# Substitutions in a minibinder against a Variovorax DUF3077 protein

The target is a DUF3077 domain-containing protein from Variovorax. Its binding site is largely helical, a nonpolar surface bordered by charged residues. All structures and binding outcomes described here are computational predictions rather than measurements.

Target sequence: MAESSNTAHDSAEFKPFVWNPPEGLDHKERRYALFLNDARDVVQGAHTLMELLAWDEDRRDEACSSNGPAPLLGAADRASLQRLAIASLGMLHADIECQCEGLEKAR

Starting binder sequence: MDKRFILKILKRISRLLRKLSRRAARRGGDPEFKRLSNAAADAIDRVSDAVNGGEDVFSPWVKLVFAIAKLLELAYREDKR

Predicted complex (target, then binder):
Amino acid sequence: MAESSNTAHDSAEFKPFVWNPPEGLDHKERRYALFLNDARDVVQGAHTLMELLAWDEDRRDEACSSNGPAPLLGAADRASLQRLAIASLGMLHADIECQCEGLEKAR
Amino acid sequence: MDKRFILKILKRISRLLRKLSRRAARRGGDPEFKRLSNAAADAIDRVSDAVNGGEDVFSPWVKLVFAIAKLLELAYREDKR
Repeated sequence: MAESSNTAHDSAEFKPFVWNPPEGLDHKERRYALFLNDARDVVQGAHTLMELLAWDEDRRDEACSSNGPAPLLGAADRASLQRLAIASLGMLHADIECQCEGLEKAR
Repeated sequence: MDKRFILKILKRISRLLRKLSRRAARRGGDPEFKRLSNAAADAIDRVSDAVNGGEDVFSPWVKLVFAIAKLLELAYREDKR
């Protein structure tokens, strides 16, 4: 199926899921809702990256056995994606620690 | 996270993005791939700006991860064809 160059479609498909907080949330609740939205997207992205790395490994095993086409990702590419996923989870973890620290200070 | 470490990751991802873009161009230049590649490149710029400006890196980083994941899903789908 040939897709037309529709720029409106481009904007809608790329953006991570954006949940708008309901009315009536106070300042702290709104900040947490926005954080949860970002955390959801990071978890989804990292999960997808790990799935892709697993698929690439299976594909490489098949290519070696069957003399198939060159793999999409080289070793350096896979290492880069692993680092991206590791850094993403590290950043999320640090943000969670900041949220926890903020709650303790508000006591 | 060490800012130098973040910038090094961005450099490595930029190289991967260029490699995938060249591959897509050889296969006829899928418009969806080009759109996602541009979004990923824009996200890289935003992360770099945030790192260099001492701003919050997390939000633009989220967009980068998502864009790269979607781009790779597309690349693998097209490779099966």

The binder has 81 residues. Its helix 1 runs along target D77, S80, R83 and L84, while its helix 3 crosses a surface that includes target V42, G45, L49 and M91. Each round substitutes binder residues in the parent sequence, the best design up to that point.

## Round 1: I68→W

Binder I68, in helix 3, packs against target L84. The predicted effect of I68→W on binding is strongly negative. No reliable complex emerges, possibly because the indole ring is too bulky for the space beside L84. I68 is retained.

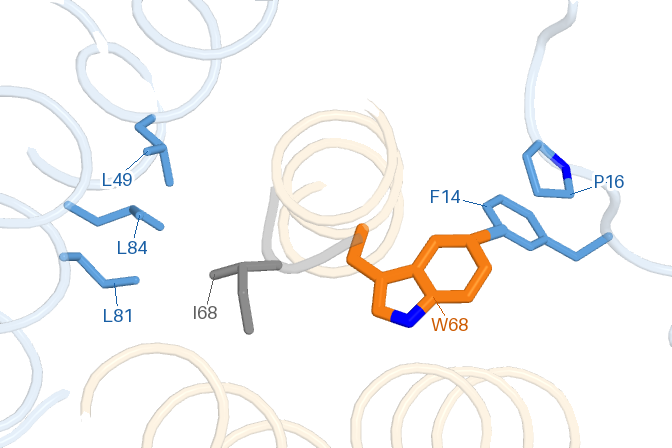
I68→W near target L49, L81 and L84, with the old side chain gray, the new one orange and target residues blue. The close-ups each come from a single predicted structure, whose polar contacts are dashed; a bond that most other predictions lack is treated as absent in the text.

## Round 2: V57→T and A67→L

In binder helix 3, V57 grazes target M91 and A67 has no stable target contact. In the double variant, predicted recognition of the target is far poorer than in the parent sequence. Its placement is uncertain, and the added polarity at 57 cannot be separated from the added bulk at 67. Both are discarded.

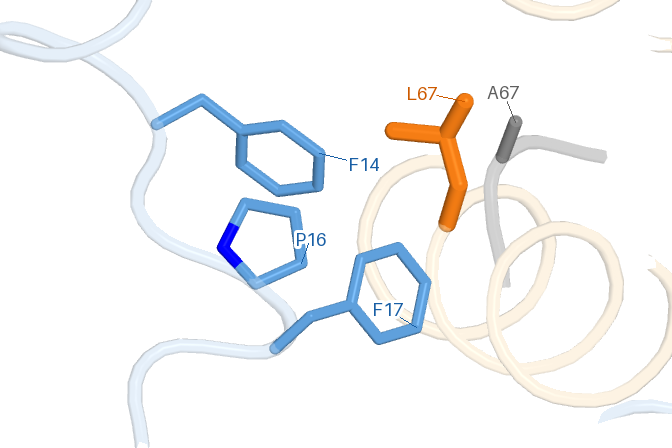
A67→L with target F14, P16 and F17.

## Round 3: V65→N and E73→M

Also in helix 3, binder V65 lies against target G45 and L84, and E73 brushes target L52. The variant's modelled grip on the target loosens greatly, leaving no dependable binding geometry. Burying a polar amide against a nonpolar surface is a plausible cause, although E73→M may contribute. Neither is kept.

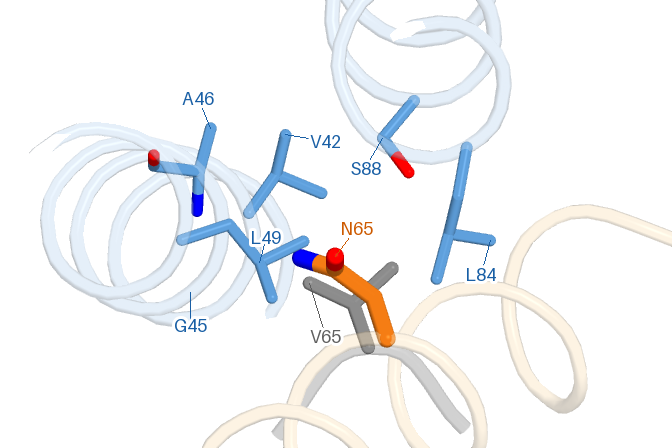
V65→N with target V42, G45, L49 and L84.

## Round 4: R12→D

Binder R12, in helix 1, sits close to another positive side chain, target R83. With R12→D, predicted binding goes up. D12 only skims target S80, and binder A69 gains contact with target G45. No salt bridge to R83 appears, so relief of charge repulsion is the likely explanation. This variant becomes the parent sequence.

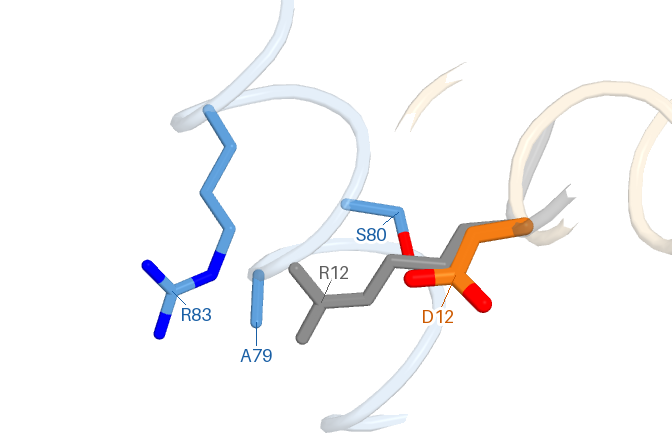
R12→D with target A79, S80 and R83.

## Round 5: W61→Q

Binder W61, in helix 3, rests on target L84, A87, S88 and M91 and hydrogen-bonds to S88. The sequence containing W61→Q is predicted to bind far more loosely, with no trustworthy placement on the target. Glutamine can form hydrogen bonds but probably cannot replace the broad nonpolar face of the ring. W61 stays.

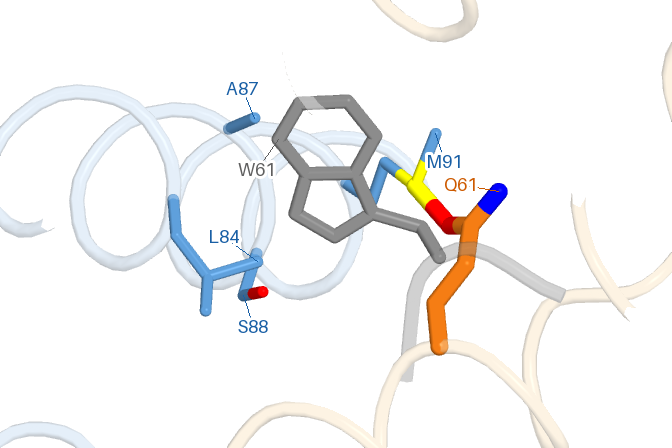
W61→Q with target L84, A87, S88 and M91.

## Round 6: K19→R and R77→L

Binder K19, in helix 1, forms a salt bridge with target D77, while binder R77, in helix 3, has no persistent contact. The computed effect of the pair on binding is about neutral. R19 preserves the charge and the bridge, and L77 makes no lasting contact either. The parent sequence stands.

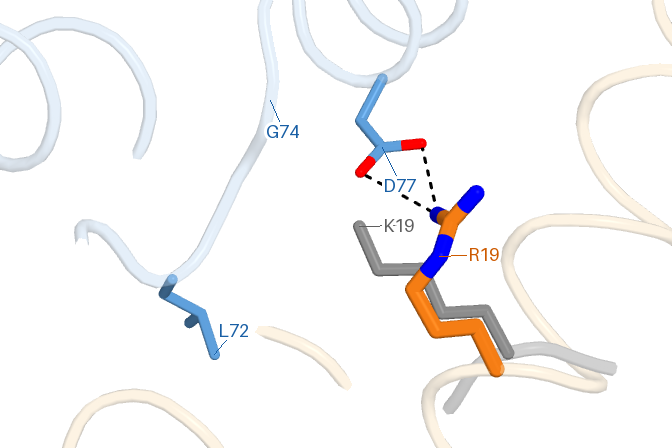
K19→R with target L72, G74 and D77.

## Round 7: F66→N and A69→V

In helix 3, binder F66 now contacts target P16, and A69 contacts target G45, T48 and L49. Predicted recognition in this variant is improved over the parent sequence. N66 lightly touches target D41 and G45, V69 keeps the alanine's partners, and binder M1 gains target G90. Valine may fill the space better, but neither substitution is tested alone. Both are carried forward.

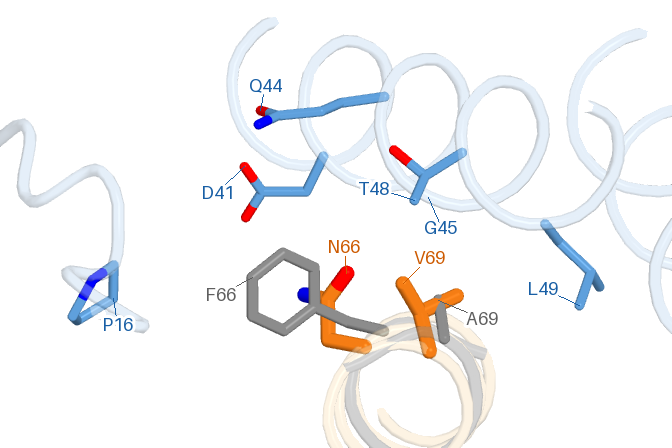
F66→N and A69→V with target P16, D41, G45, T48 and L49.

## Round 8: V57→I

Binder V57 now packs against target M91. The modelled grip of the V57→I variant neither tightens nor loosens appreciably. Isoleucine meets the same methionine, so its extra carbon seems to add little. V57 is retained.

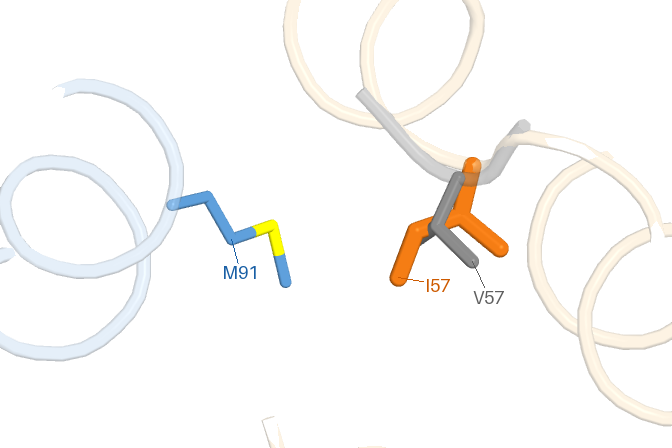
V57→I with target M91.

## Round 9: F58→M

Binder F58, in helix 3, covers target D38, V42, M91 and L92. With F58→M, predicted binding roughly stays put. M58 keeps M91 and L92 and reaches D95 but gives up D38 and V42; binder V62 also loses V42. A flexible nonpolar chain apparently serves about as well as the ring. F58 remains.

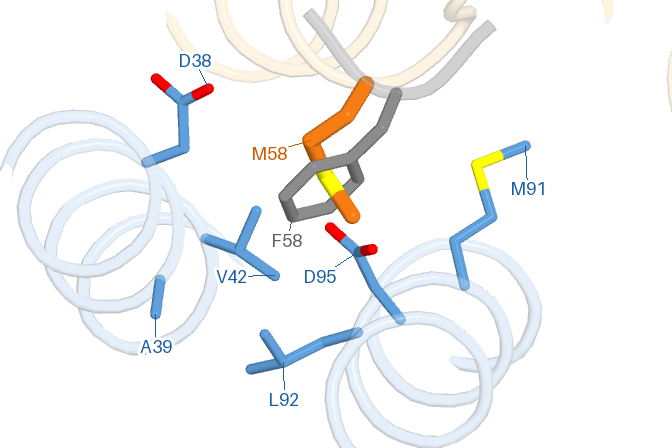
F58→M with target D38, V42, M91, L92 and D95.

## Round 10: V65→F

Binder V65 contacts target G45 and L84. The sequence containing V65→F is predicted to bind more tightly. The ring keeps those partners and adds target V42, A46, L49, A85 and S88, while binder F58 gains target D95. Because G45 lacks a side chain, it probably leaves a hollow between target helices that phenylalanine can fill. F65 joins the parent sequence.

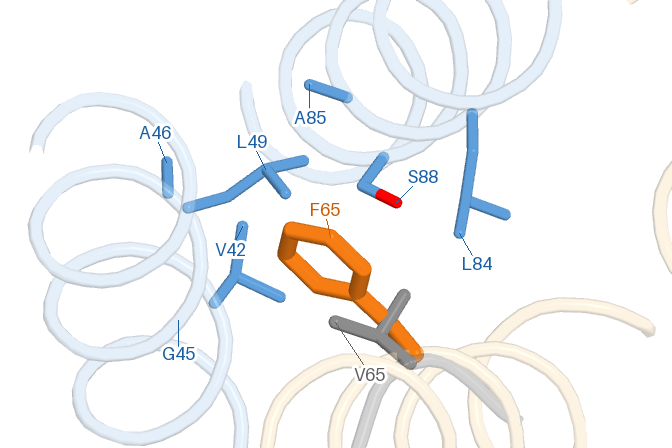
V65→F with target V42, G45, A46, L49, L84, A85 and S88.

## Round 11: E32→R and L74→F

Neither binder E32, in helix 2, nor L74, in helix 3, contacts the target consistently. The pair's predicted effect on binding is essentially neutral. R32 grazes target A12, and F74 finds no stable partner. Binder S59 gains a hydrogen bond to target D38 and N66 meets target F14, but these peripheral contacts seem to count for little. Neither substitution is kept.

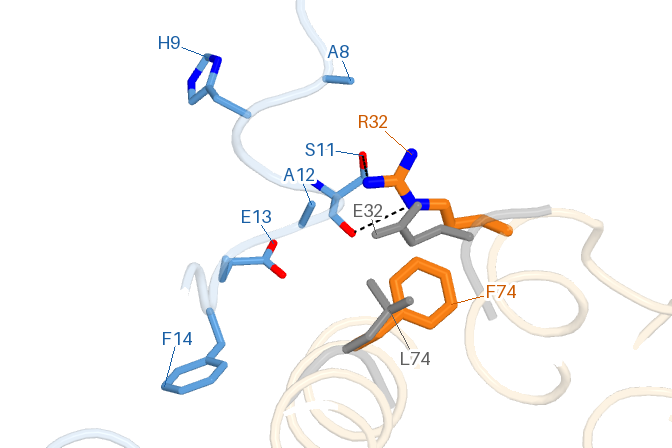
E32→R and L74→F with target A12, E13 and F14.

## Round 12: F65→L

Binder F65 spans the target surface from V42 and G45 to L84 and S88. In the F65→L variant, computed recognition is about equal to that of the parent sequence. L65 touches only target G45 and L84, as valine did, and binder V62 loses target V42. The contacts do not explain this result. Leucine may reach deeper than valine, which suggests that nonpolar bulk matters more than aromaticity. F65 stays.

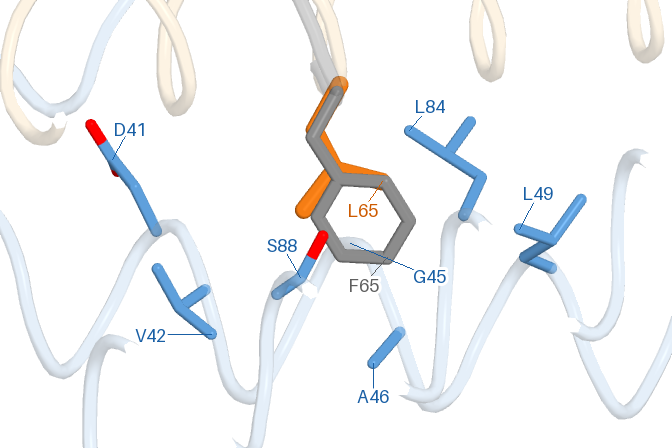
F65→L with target V42, G45, L49, L84 and S88.

## Round 13: K70→R

Binder K70, in helix 3, makes glancing contact with target F14. The predicted grip of the K70→R variant is much the same. Arginine keeps the charge and brushes target P16 instead, apparently trading one marginal contact for another. K70 is retained.

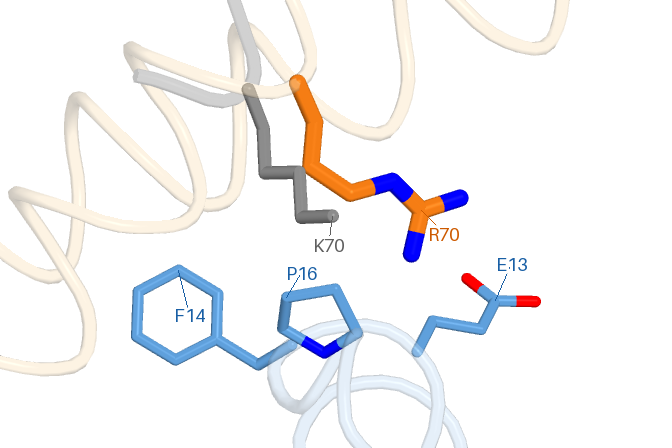
K70→R with target E13, F14 and P16.

## Round 14: A39→R

Binder A39, in helix 2, has no regular target partner. With A39→R, modelled binding holds about level. R39 has no partner either, which probably explains the outcome, although binder E32 gains contact with target F14. The substitution is dropped.

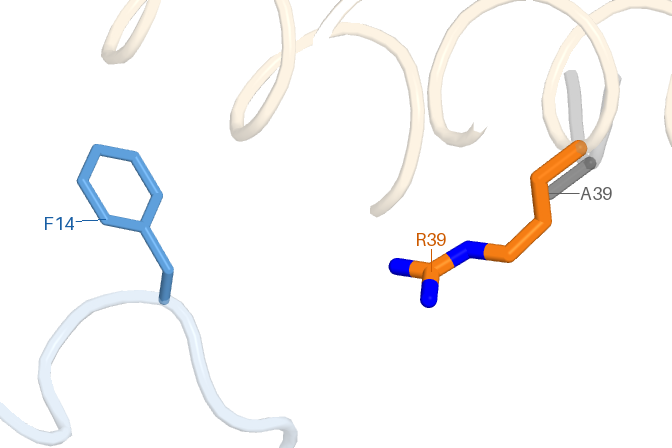
A39→R with target F14.

## Round 15: S59→K

Binder S59, in helix 3, makes no sustained target contact in the parent sequence. The sequence containing S59→K is predicted to bind about as tightly. K59 lies against target D38 and forms a salt bridge with it, while binder V62 loses D38. That loss, or the cost of stripping water from the charges, may offset the bridge. S59 remains.

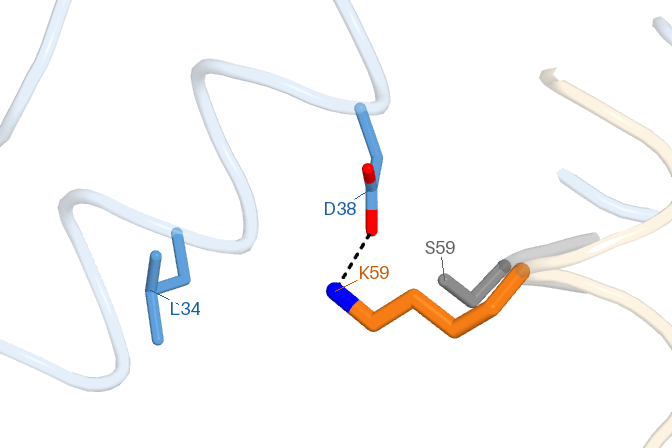
S59→K with target L34 and D38.

## Round 16: V62→I

Binder V62, in helix 3, sits against target D38, D41 and V42. The computed effect of V62→I on binding is close to neutral. Isoleucine has the same partners, and this partly acidic patch may offer little to an extra nonpolar carbon. V62 is retained.

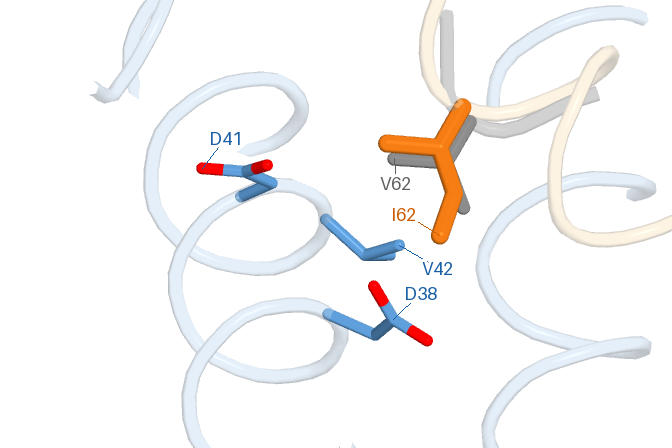
V62→I with target D38, D41 and V42.

## Round 17: S48→T

Binder S48, in helix 2, has no stable contact with the target. In the S48→T variant, predicted recognition roughly matches that of the parent sequence. T48 also stays clear, as fits a conservative substitution away from the interface. It is not adopted.

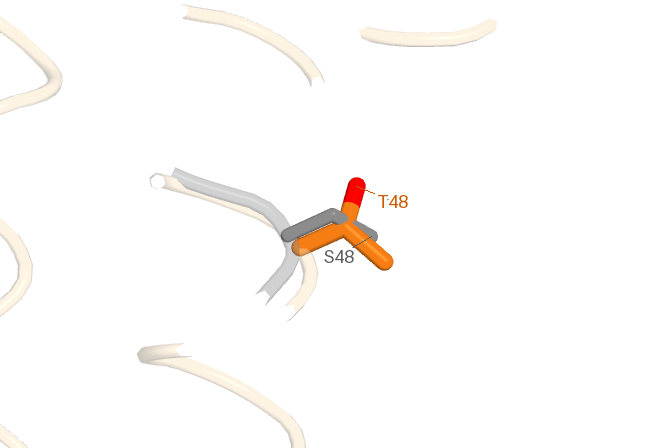
S48→T, with no target residue close enough to be drawn.

## Final design

The best design is the round 10 variant, carrying R12→D, V65→F, F66→N and A69→V. It is predicted to bind far better than the starting sequence, and its interface is modelled with confidence.

Final binder sequence: MDKRFILKILKDISRLLRKLSRRAARRGGDPEFKRLSNAAADAIDRVSDAVNGGEDVFSPWVKLFNAIVKLLELAYREDKR

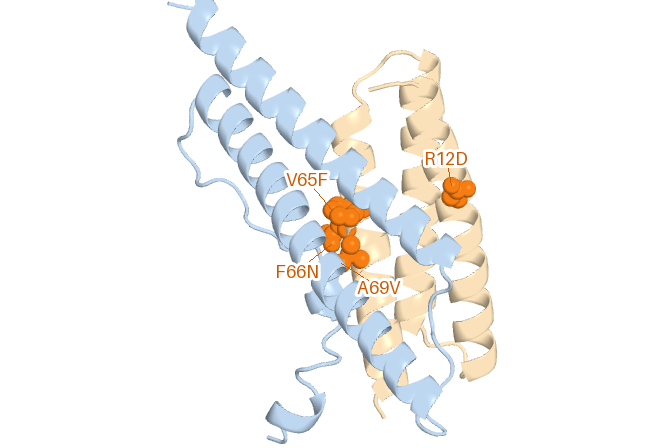
The final complex, with the target pale blue, the binder pale orange and side chains that differ from the start as orange spheres.

## What the target wants from a binder

The predictions favor a nonpolar face on binder helix 3. They favor tryptophan at 61, against target L84, A87, S88 and M91, and a large nonpolar residue at 65, over target G45, where phenylalanine outperforms valine and leucine does about as well as phenylalanine. Position 68 prefers isoleucine to tryptophan. Phenylalanine or methionine suits 58, and valine or isoleucine suits 57 and 62. N66 and V69 are favored as a pair.

On helix 1, the predictions favor aspartate over arginine at 12, near target R83, and accept lysine or arginine at 19, opposite target D77. Binder I9, I13, L16 and Y76 also line the modelled interface but are untested.

The predictions argue against shrinking W61 to a polar residue, crowding position 68 and placing positive charge at 12. Polar residues at 57 and 65 are suspect, though each is tested only alongside another substitution. Little gain is expected from substitutions like those tried on helix 2, or from an added salt bridge to target D38.